The target is a PWI domain mRNA processing protein from leotiomyceta.

Target sequence: MATSVDARLLKQTRFPPEFSQKVDMKKVNVEVMKKWIAGKISEILGSEDDVVIELCFNLLEGARFPDIKVLQIQLTGFLDKDTAKFCKELWTLCLSAQSNPQGVPKELLEAKKLELIQEKIDAEKAAEEARKRKEQERIRDRNIDGEAVISTDVRLETRGLLQQDVVIHPTGAIIEVLHQGGR

Starting binder sequence: SAKERFLARFIKHLIKRIIKIIEKIVKIIIRKRRRGGDDGDDDEEDEELLEHFLSNFILLLKLLISKLKKAR

The two are predicted to dock like this:
Amino acid sequence: MATSVDARLLKQTRFPPEFSQKVDMKKVNVEVMKKWIAGKISEILGSEDDVVIELCFNLLEGARFPDIKVLQIQLTGFLDKDTAKFCKELWTLCLSAQSNPQGVPKELLEAKKLELIQEKIDAEKAAEEARKRKEQERIRDRNIDGEAVISTDVRLETRGLLQQDVVIHPTGAIIEVLHQGGR
Amino acid sequence: SAKERFLARFIKHLIKRIIKIIEKIVKIIIRKRRRGGDDGDDDEEDEELLEHFLSNFILLLKLLISKLKKAR
């Protein structure tokens, strides 16, 4: 609900042209939008401030056809200089969501796909690193058994090595001789 | 608990807004005493800032009322 000061600010403020387009909140998946709002406000404020987050939820859910211009004016006291950018992103997502049959903005669907791909990559990388650690521990344990004296050289080295198996690929891979321990 | 943390943060926001309102009122009183009378532009600007601070405080109160109604 706008005050007289809010009414003056509405006349003095330039808004993006898309703020004049209506969003029917019945066509928008509000739970998806709430997750985005909570994350974005936490990023802006540098902490999870559930009072400001809940205020935004209350303002957005206050009408079937919210007035994003009024919402921006009201949030300025809480998000300060970041308010205009936040509201532009919010409205862009709401407009996208209502044109999607699932009520989910396509921008968030794309981001979710990328997130799942990155999680898969990170899990594979962590598994590879864990395997490397166990191999290094096994090699270290075997050296304790055999060394009466010389822990050097590897220098003197031999062996140093890592004994490196030749990597053989059944379909035309070269027979590689990687000799890393031979150094 | 989560409710206690929310209420503590909520009270912090309320106190912050009350302090802003009080600071503005004190500045208005001091300015009017020094001049003996302000021109209309200063009075309109002072009133706008005070209304803005009060509007922010009222938004927080409306949120509190909304939360209390849902707790029923």

All structures and binding outcomes here come from computational prediction, not from measurement.

The first mutant changes His52 to Tyr in the binder's second helix, and predicted affinity is much higher. The histidine only grazes target Val5, whereas the tyrosine rests against it and hydrogen-bonds to the backbone of target Gly77. A longer ring tipped with a hydroxyl probably suits a site that offers both nonpolar surface and an exposed backbone group. This mutant becomes the parent, the best design so far, on which the next is built and judged.

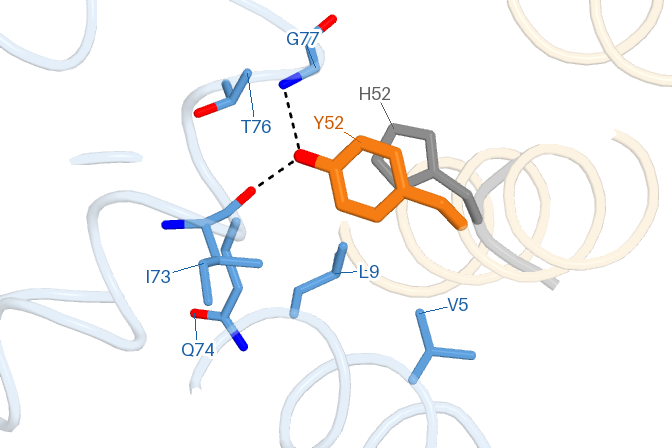
His52 to Tyr near target Val5 and Gly77, with the old side chain gray, the new one orange and target residues blue. These views use one predicted model apiece and draw its polar contacts as dashes; the description keeps to bonds found in a majority of the models.

Replacing binder Glu48 with Lys and Ser55 with Glu, both in the second helix, makes the modelled interaction far weaker. In the parent, Glu48 lightly touches target Arg8 and Ser55 has no lasting contact. The mutant cannot be placed reliably on the target. Lysine may repel Arg8, or glutamate may be too large for position 55, but the pair does not separate these effects.

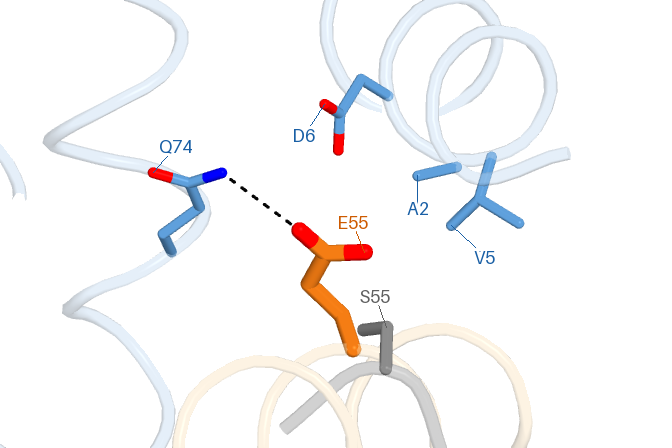
Ser55 to Glu, with target Ala2, Val5, Asp6 and Gln74.

Arg33 to Glu, in the binder's first helix, leaves predicted affinity about the same. Neither side chain holds a contact with the target, which is probably why the charge reversal is tolerated. The parent keeps Arg33.

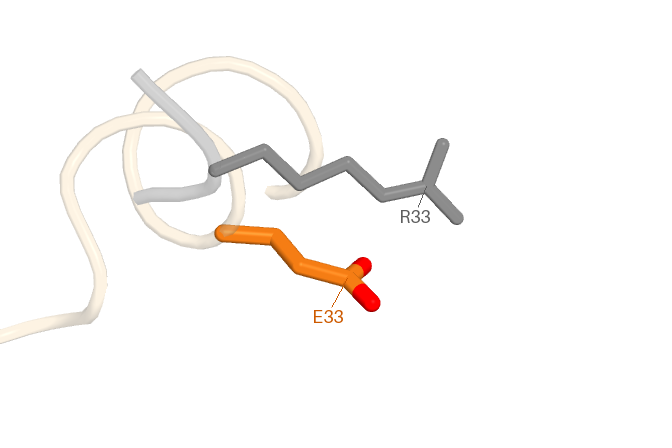
Arg33 to Glu, with the old binder laid onto the new pose and no target residue close enough to draw.

Leu59 to Tyr, in the binder's second helix, is expected to hurt badly. The leucine lies against target Gln74, and with tyrosine there is no dependable model of the complex. The rigid, larger ring may not fit the space that leucine occupies, so the replacement is dropped.

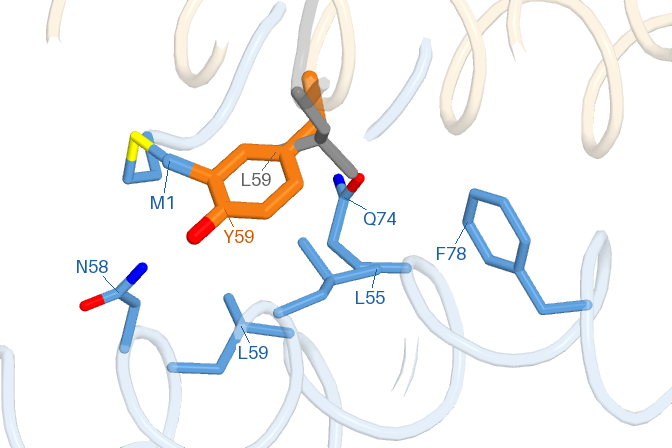
Leu59 to Tyr, with nearby target residues including Leu55, Gln74 and Phe78.

One turn along, binder Leu63 to Arg also gives a far weaker modelled interaction. Leu63 sits against target Glu54, Leu55 and Asn58, while the mutant has no well-defined binding position. Although arginine could in principle pair with Glu54, a long, charged side chain seems a poor match for the close packing beside Leu55.

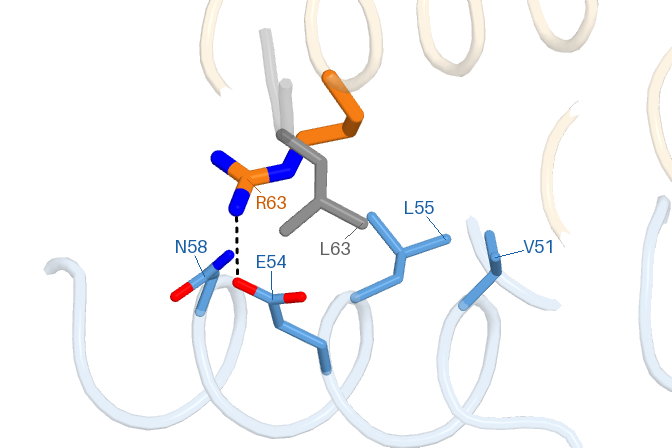
Leu63 to Arg, with target Val51, Glu54, Leu55 and Asn58.

With Arg9 to His in the binder's first helix, predicted affinity hardly moves. Arg9 forms a salt bridge with target Asp50 in the starting design but has no persistent contact in the current parent, and histidine only brushes Asp50. Little seems to be at stake here, and Arg9 stays.

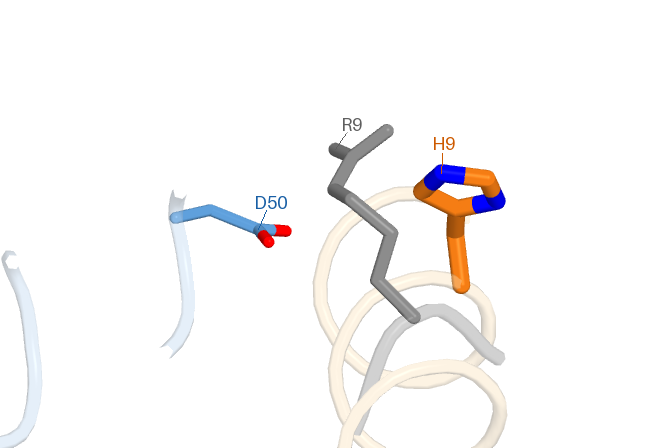
Arg9 to His beside target Asp50, with the old binder laid onto the new pose.

Binder Tyr52 to Met lowers predicted affinity sharply. Both the packing against target Val5 and the hydrogen bond to the Gly77 backbone disappear, and methionine finds no stable contact of its own. Being large and nonpolar is apparently not enough at this position.

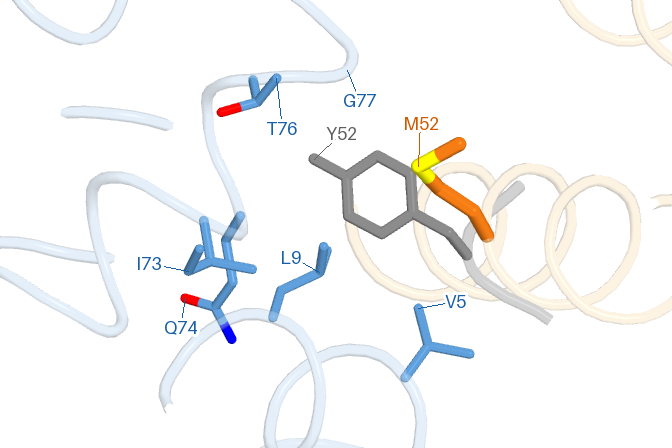
Tyr52 to Met, with target Val5, Leu9 and Gly77 among the residues drawn.

The modelled interaction also gets much weaker with binder Tyr52 to Ser. Serine retains a hydroxyl but keeps neither of tyrosine's contacts. It is presumably too short to reach the target's Gly77 backbone or to cover Val5.

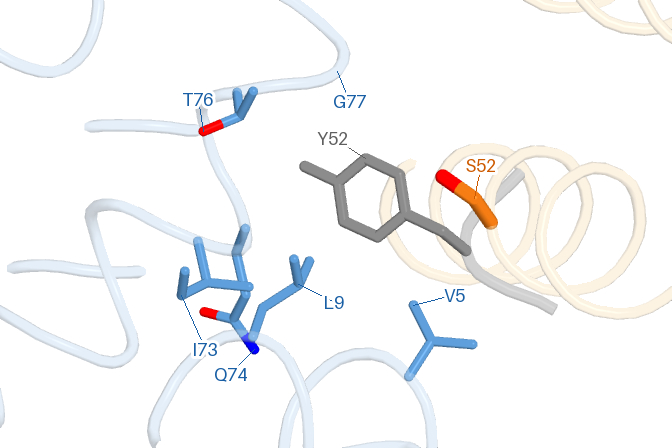
Tyr52 to Ser, shown with target residues including Val5, Thr76 and Gly77.

Removing the side chain, with binder Tyr52 to Gly, is expected to hurt greatly. Position 52 loses its hold on the target, and glycine may also loosen the helix. Elsewhere, binder Glu48 gains a salt bridge with target Arg8 and binder Leu63 meets target Val51, but these do not make up the loss. The parent keeps its tyrosine.

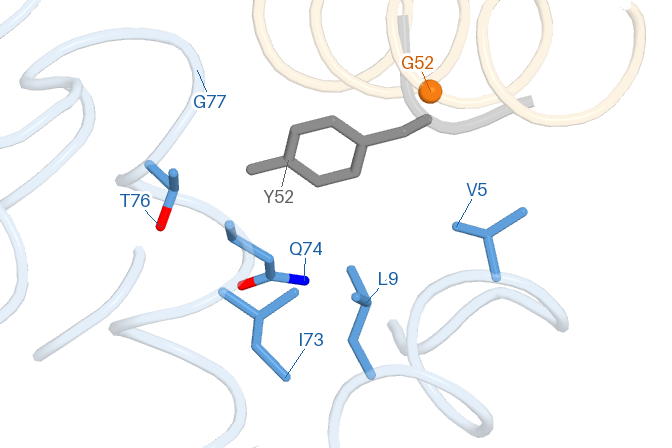
Tyr52 to Gly, with surrounding target residues including Val5, Gln74 and Gly77.

The next mutant combines Phe53 to Tyr with Leu63 to Val in the binder's second helix, and predicted affinity is higher. Position 53 has no steady partner on the target before or after. Val63 keeps leucine's packing against target Glu54 and Leu55 but gives up Asn58. Meanwhile, binder Leu59 gains contact with target Leu55, and binder Lys70 forms a salt bridge with target Glu54. A smaller nonpolar residue may let the helix settle more snugly, though neither replacement is tested alone. Both pass into the new parent.

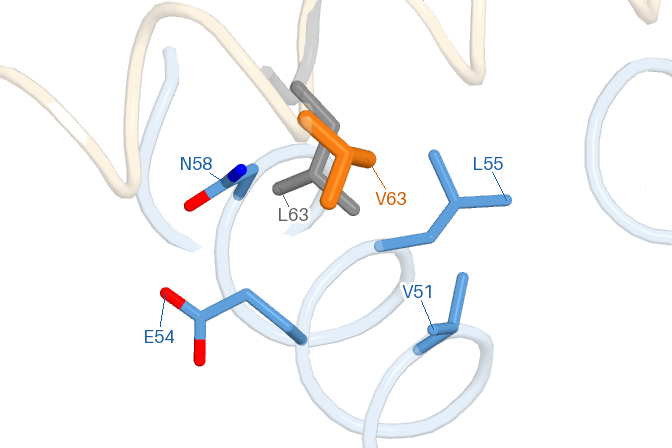
Leu63 to Val, with target Val51, Glu54, Leu55 and Asn58.

Arg17 to Phe, in the binder's first helix, makes no appreciable difference to the modelled interaction. The arginine forms a salt bridge with target Asp49 and touches Val51, while the ring lies against target Gly77 and Phe78. Binder Phe6 picks up target Asp50 and Val51, and binder Arg9 picks up Asp49. However, binder Phe10 loses target Asp50 and Glu54, and binder His13 loses its hydrogen bond to Asp50. Gains and losses appear to cancel, and Arg17 is retained.

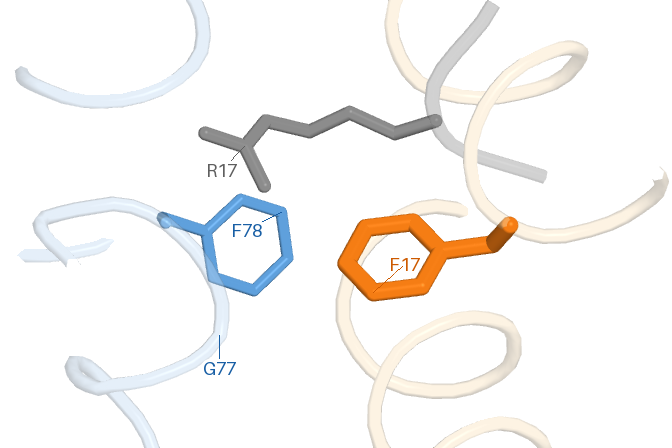
Arg17 to Phe near target Gly77 and Phe78, with the old binder laid onto the new pose.

Predicted affinity is far lower when the binder takes both Phe10 to Asp, in the first helix, and Lys70 to Glu, in the second. In the parent, Phe10 covers target Asp50, Val51 and Glu54, and Lys70 pairs with Glu54. The mutant yields no trustworthy binding arrangement. Each replacement brings negative charge toward an acidic surface, so repulsion is plausible, as is the loss of ring packing. Their shares of the effect are unknown.

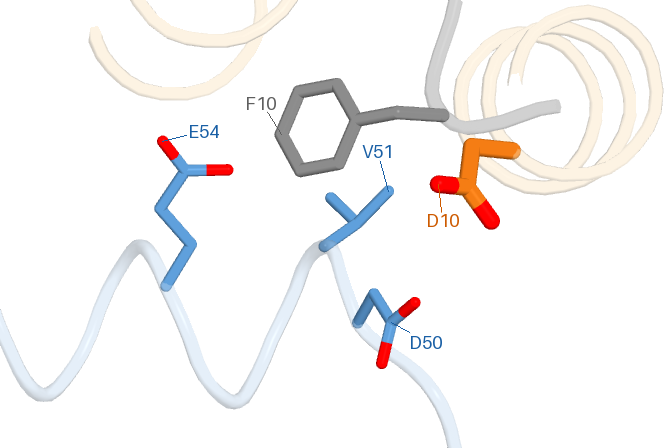
Phe10 to Asp, with target Asp50, Val51 and Glu54.

Binder Lys70 to Arg is expected to be roughly neutral. Arginine preserves the salt bridge with target Glu54 and adds a hydrogen bond to target Asn58, which brings no evident benefit. Either positive side chain seems to serve, and the parent keeps lysine.

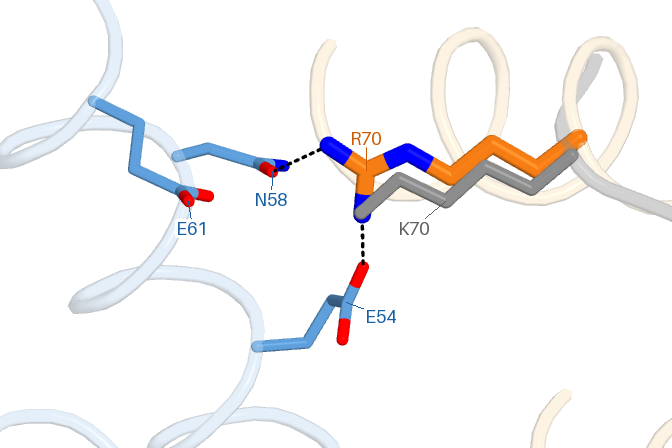
Lys70 to Arg, with target Glu54, Asn58 and Glu61.

The modelled interaction gets stronger with His13 to Gln in the binder's first helix. Histidine hydrogen-bonds to target Asp50 and leans on Val51, whereas glutamine bonds to the backbone of target Glu48 and Asp50. Its flexible side chain ends in an amide that can both donate and accept hydrogen bonds, which probably suits the exposed backbone around this loop. Binder Tyr52 also gains packing against target Leu9. This mutant is the new parent.

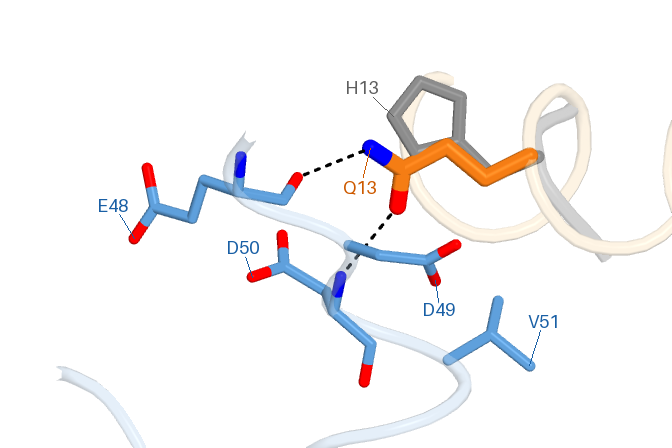
His13 to Gln, with target Glu48, Asp49, Asp50 and Val51.

Binder Phe10 to Ile brings a large drop in predicted affinity. Phenylalanine spans target Asp50, Val51 and Glu54, but isoleucine reaches only Asp50. Binder Gln13 also loses its backbone hydrogen bonds, and binder Arg17 leaves target Val52. New contacts from binder Tyr52 to target Gly77, and a salt bridge from binder Lys67 to target Glu54, do not compensate. The broad ring may help seat the first helix in a way a smaller, branched side chain cannot.

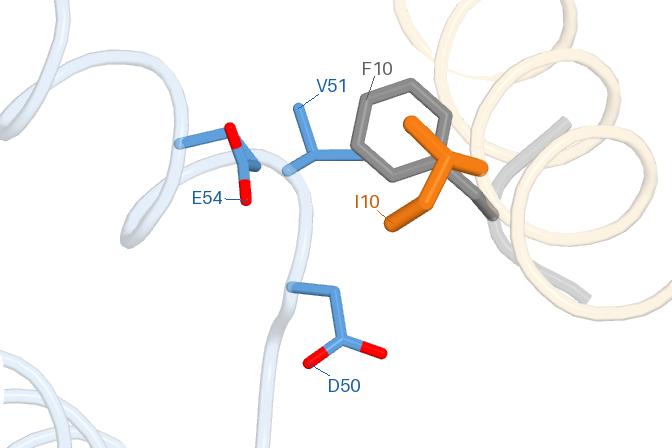
Phe10 to Ile, with target Asp50, Val51 and Glu54.

Leu14 to Arg, also in the binder's first helix, is expected to hurt severely. The leucine makes a nonpolar contact with target Val51, and the mutant has no credible bound position. Despite the acidic residues nearby, this spot probably calls for a hydrophobic side chain, so Leu14 stays.

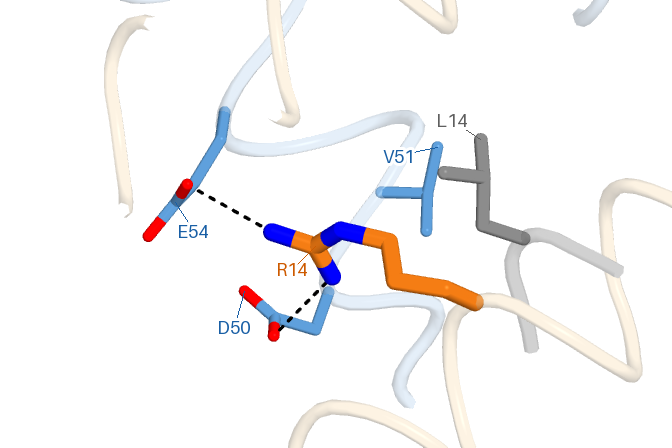
Leu14 to Arg, with target Asp50, Val51 and Glu54.

Pairing binder Glu48 to Lys with binder Leu59 to Ala makes the modelled interaction much weaker. Position 48 trades its contact with target Arg8 for a hydrogen bond to the backbone of target Gln12. Ala59 still touches target Leu55 and Gln74 but lacks leucine's contact with Phe78. Binder Arg17 and Ile21 now meet target Phe78, and binder Glu51 meets target Leu9, while binder Gln13 and Tyr52 lose their hydrogen bonds to the target backbone. The binder seems to shift away from its anchors. Either replacement could be responsible, and neither is kept.

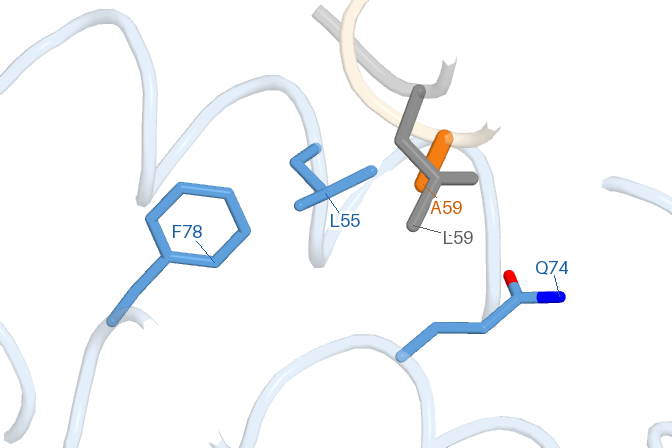
Leu59 to Ala, with target Leu55, Gln74 and Phe78.

Predicted affinity is lower for Tyr52 to Gln together with Lys62 to Phe, both in the binder's second helix. Tyrosine's packing against target Leu9 and its bond to the Gly77 backbone give way to glancing contacts with Val5 and Leu9. Phe62 skims target Asn58, where lysine has no regular contact, and binder Glu48 loses target Arg8. The earlier replacements of Tyr52 make its loss the likelier cause, although the effect of Phe62 is not isolated.

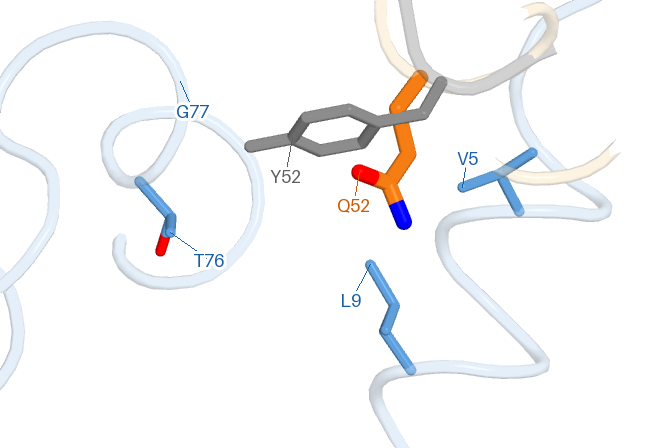
Tyr52 to Gln, with target Val5, Leu9, Thr76 and Gly77.

The best design overall is the parent carrying His13 to Gln, His52 to Tyr, Phe53 to Tyr and Leu63 to Val. Its predicted affinity is much higher than that of the starting binder, and its interface is modelled with confidence.

Final binder sequence: SAKERFLARFIKQLIKRIIKIIEKIVKIIIRKRRRGGDDGDDDEEDEELLEYYLSNFILLLKVLISKLKKAR

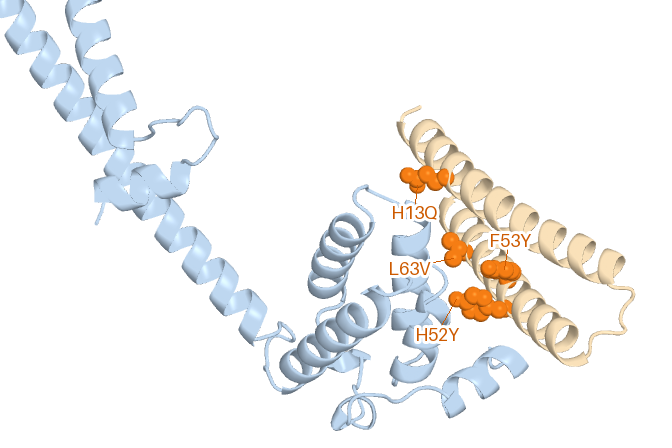
The whole final complex, with the target pale blue, the binder pale orange and side chains that differ from the start as orange spheres.

Against this target, the predictions favor a nonpolar center flanked by hydrogen bonds to the target's backbone. Tyrosine is preferred at binder position 52, where it packs against target Leu9 and bonds to Gly77. Glutamine is preferred to histidine at position 13, facing the backbone of target Glu48 and Asp50. In the center, the models favor a broad ring at binder position 10 and leucine at 14, both over target Val51. They also favor leucine at 59, against target Leu55, Gln74 and Phe78, and a compact nonpolar residue at 63. Binder Asn56 and Leu60 add packing on target Phe78, and Ser66 bonds to target Asn58, though these positions are untested.

Around the edge, the favored design matches charges: binder Glu48 and Glu51 lie by target Arg8, Arg17 pairs with target Asp49, and Lys70 pairs with target Glu54. Binder positions 9, 17 and 33 tolerate the replacements tried, and 70 accepts arginine. The predictions argue against arginine at 14 or 63, tyrosine at 59, and giving up the ring at 10 or 52. Lysine at 48 and acids at 10, 55 or 70 also look unfavorable, but the evidence for each comes only from paired replacements.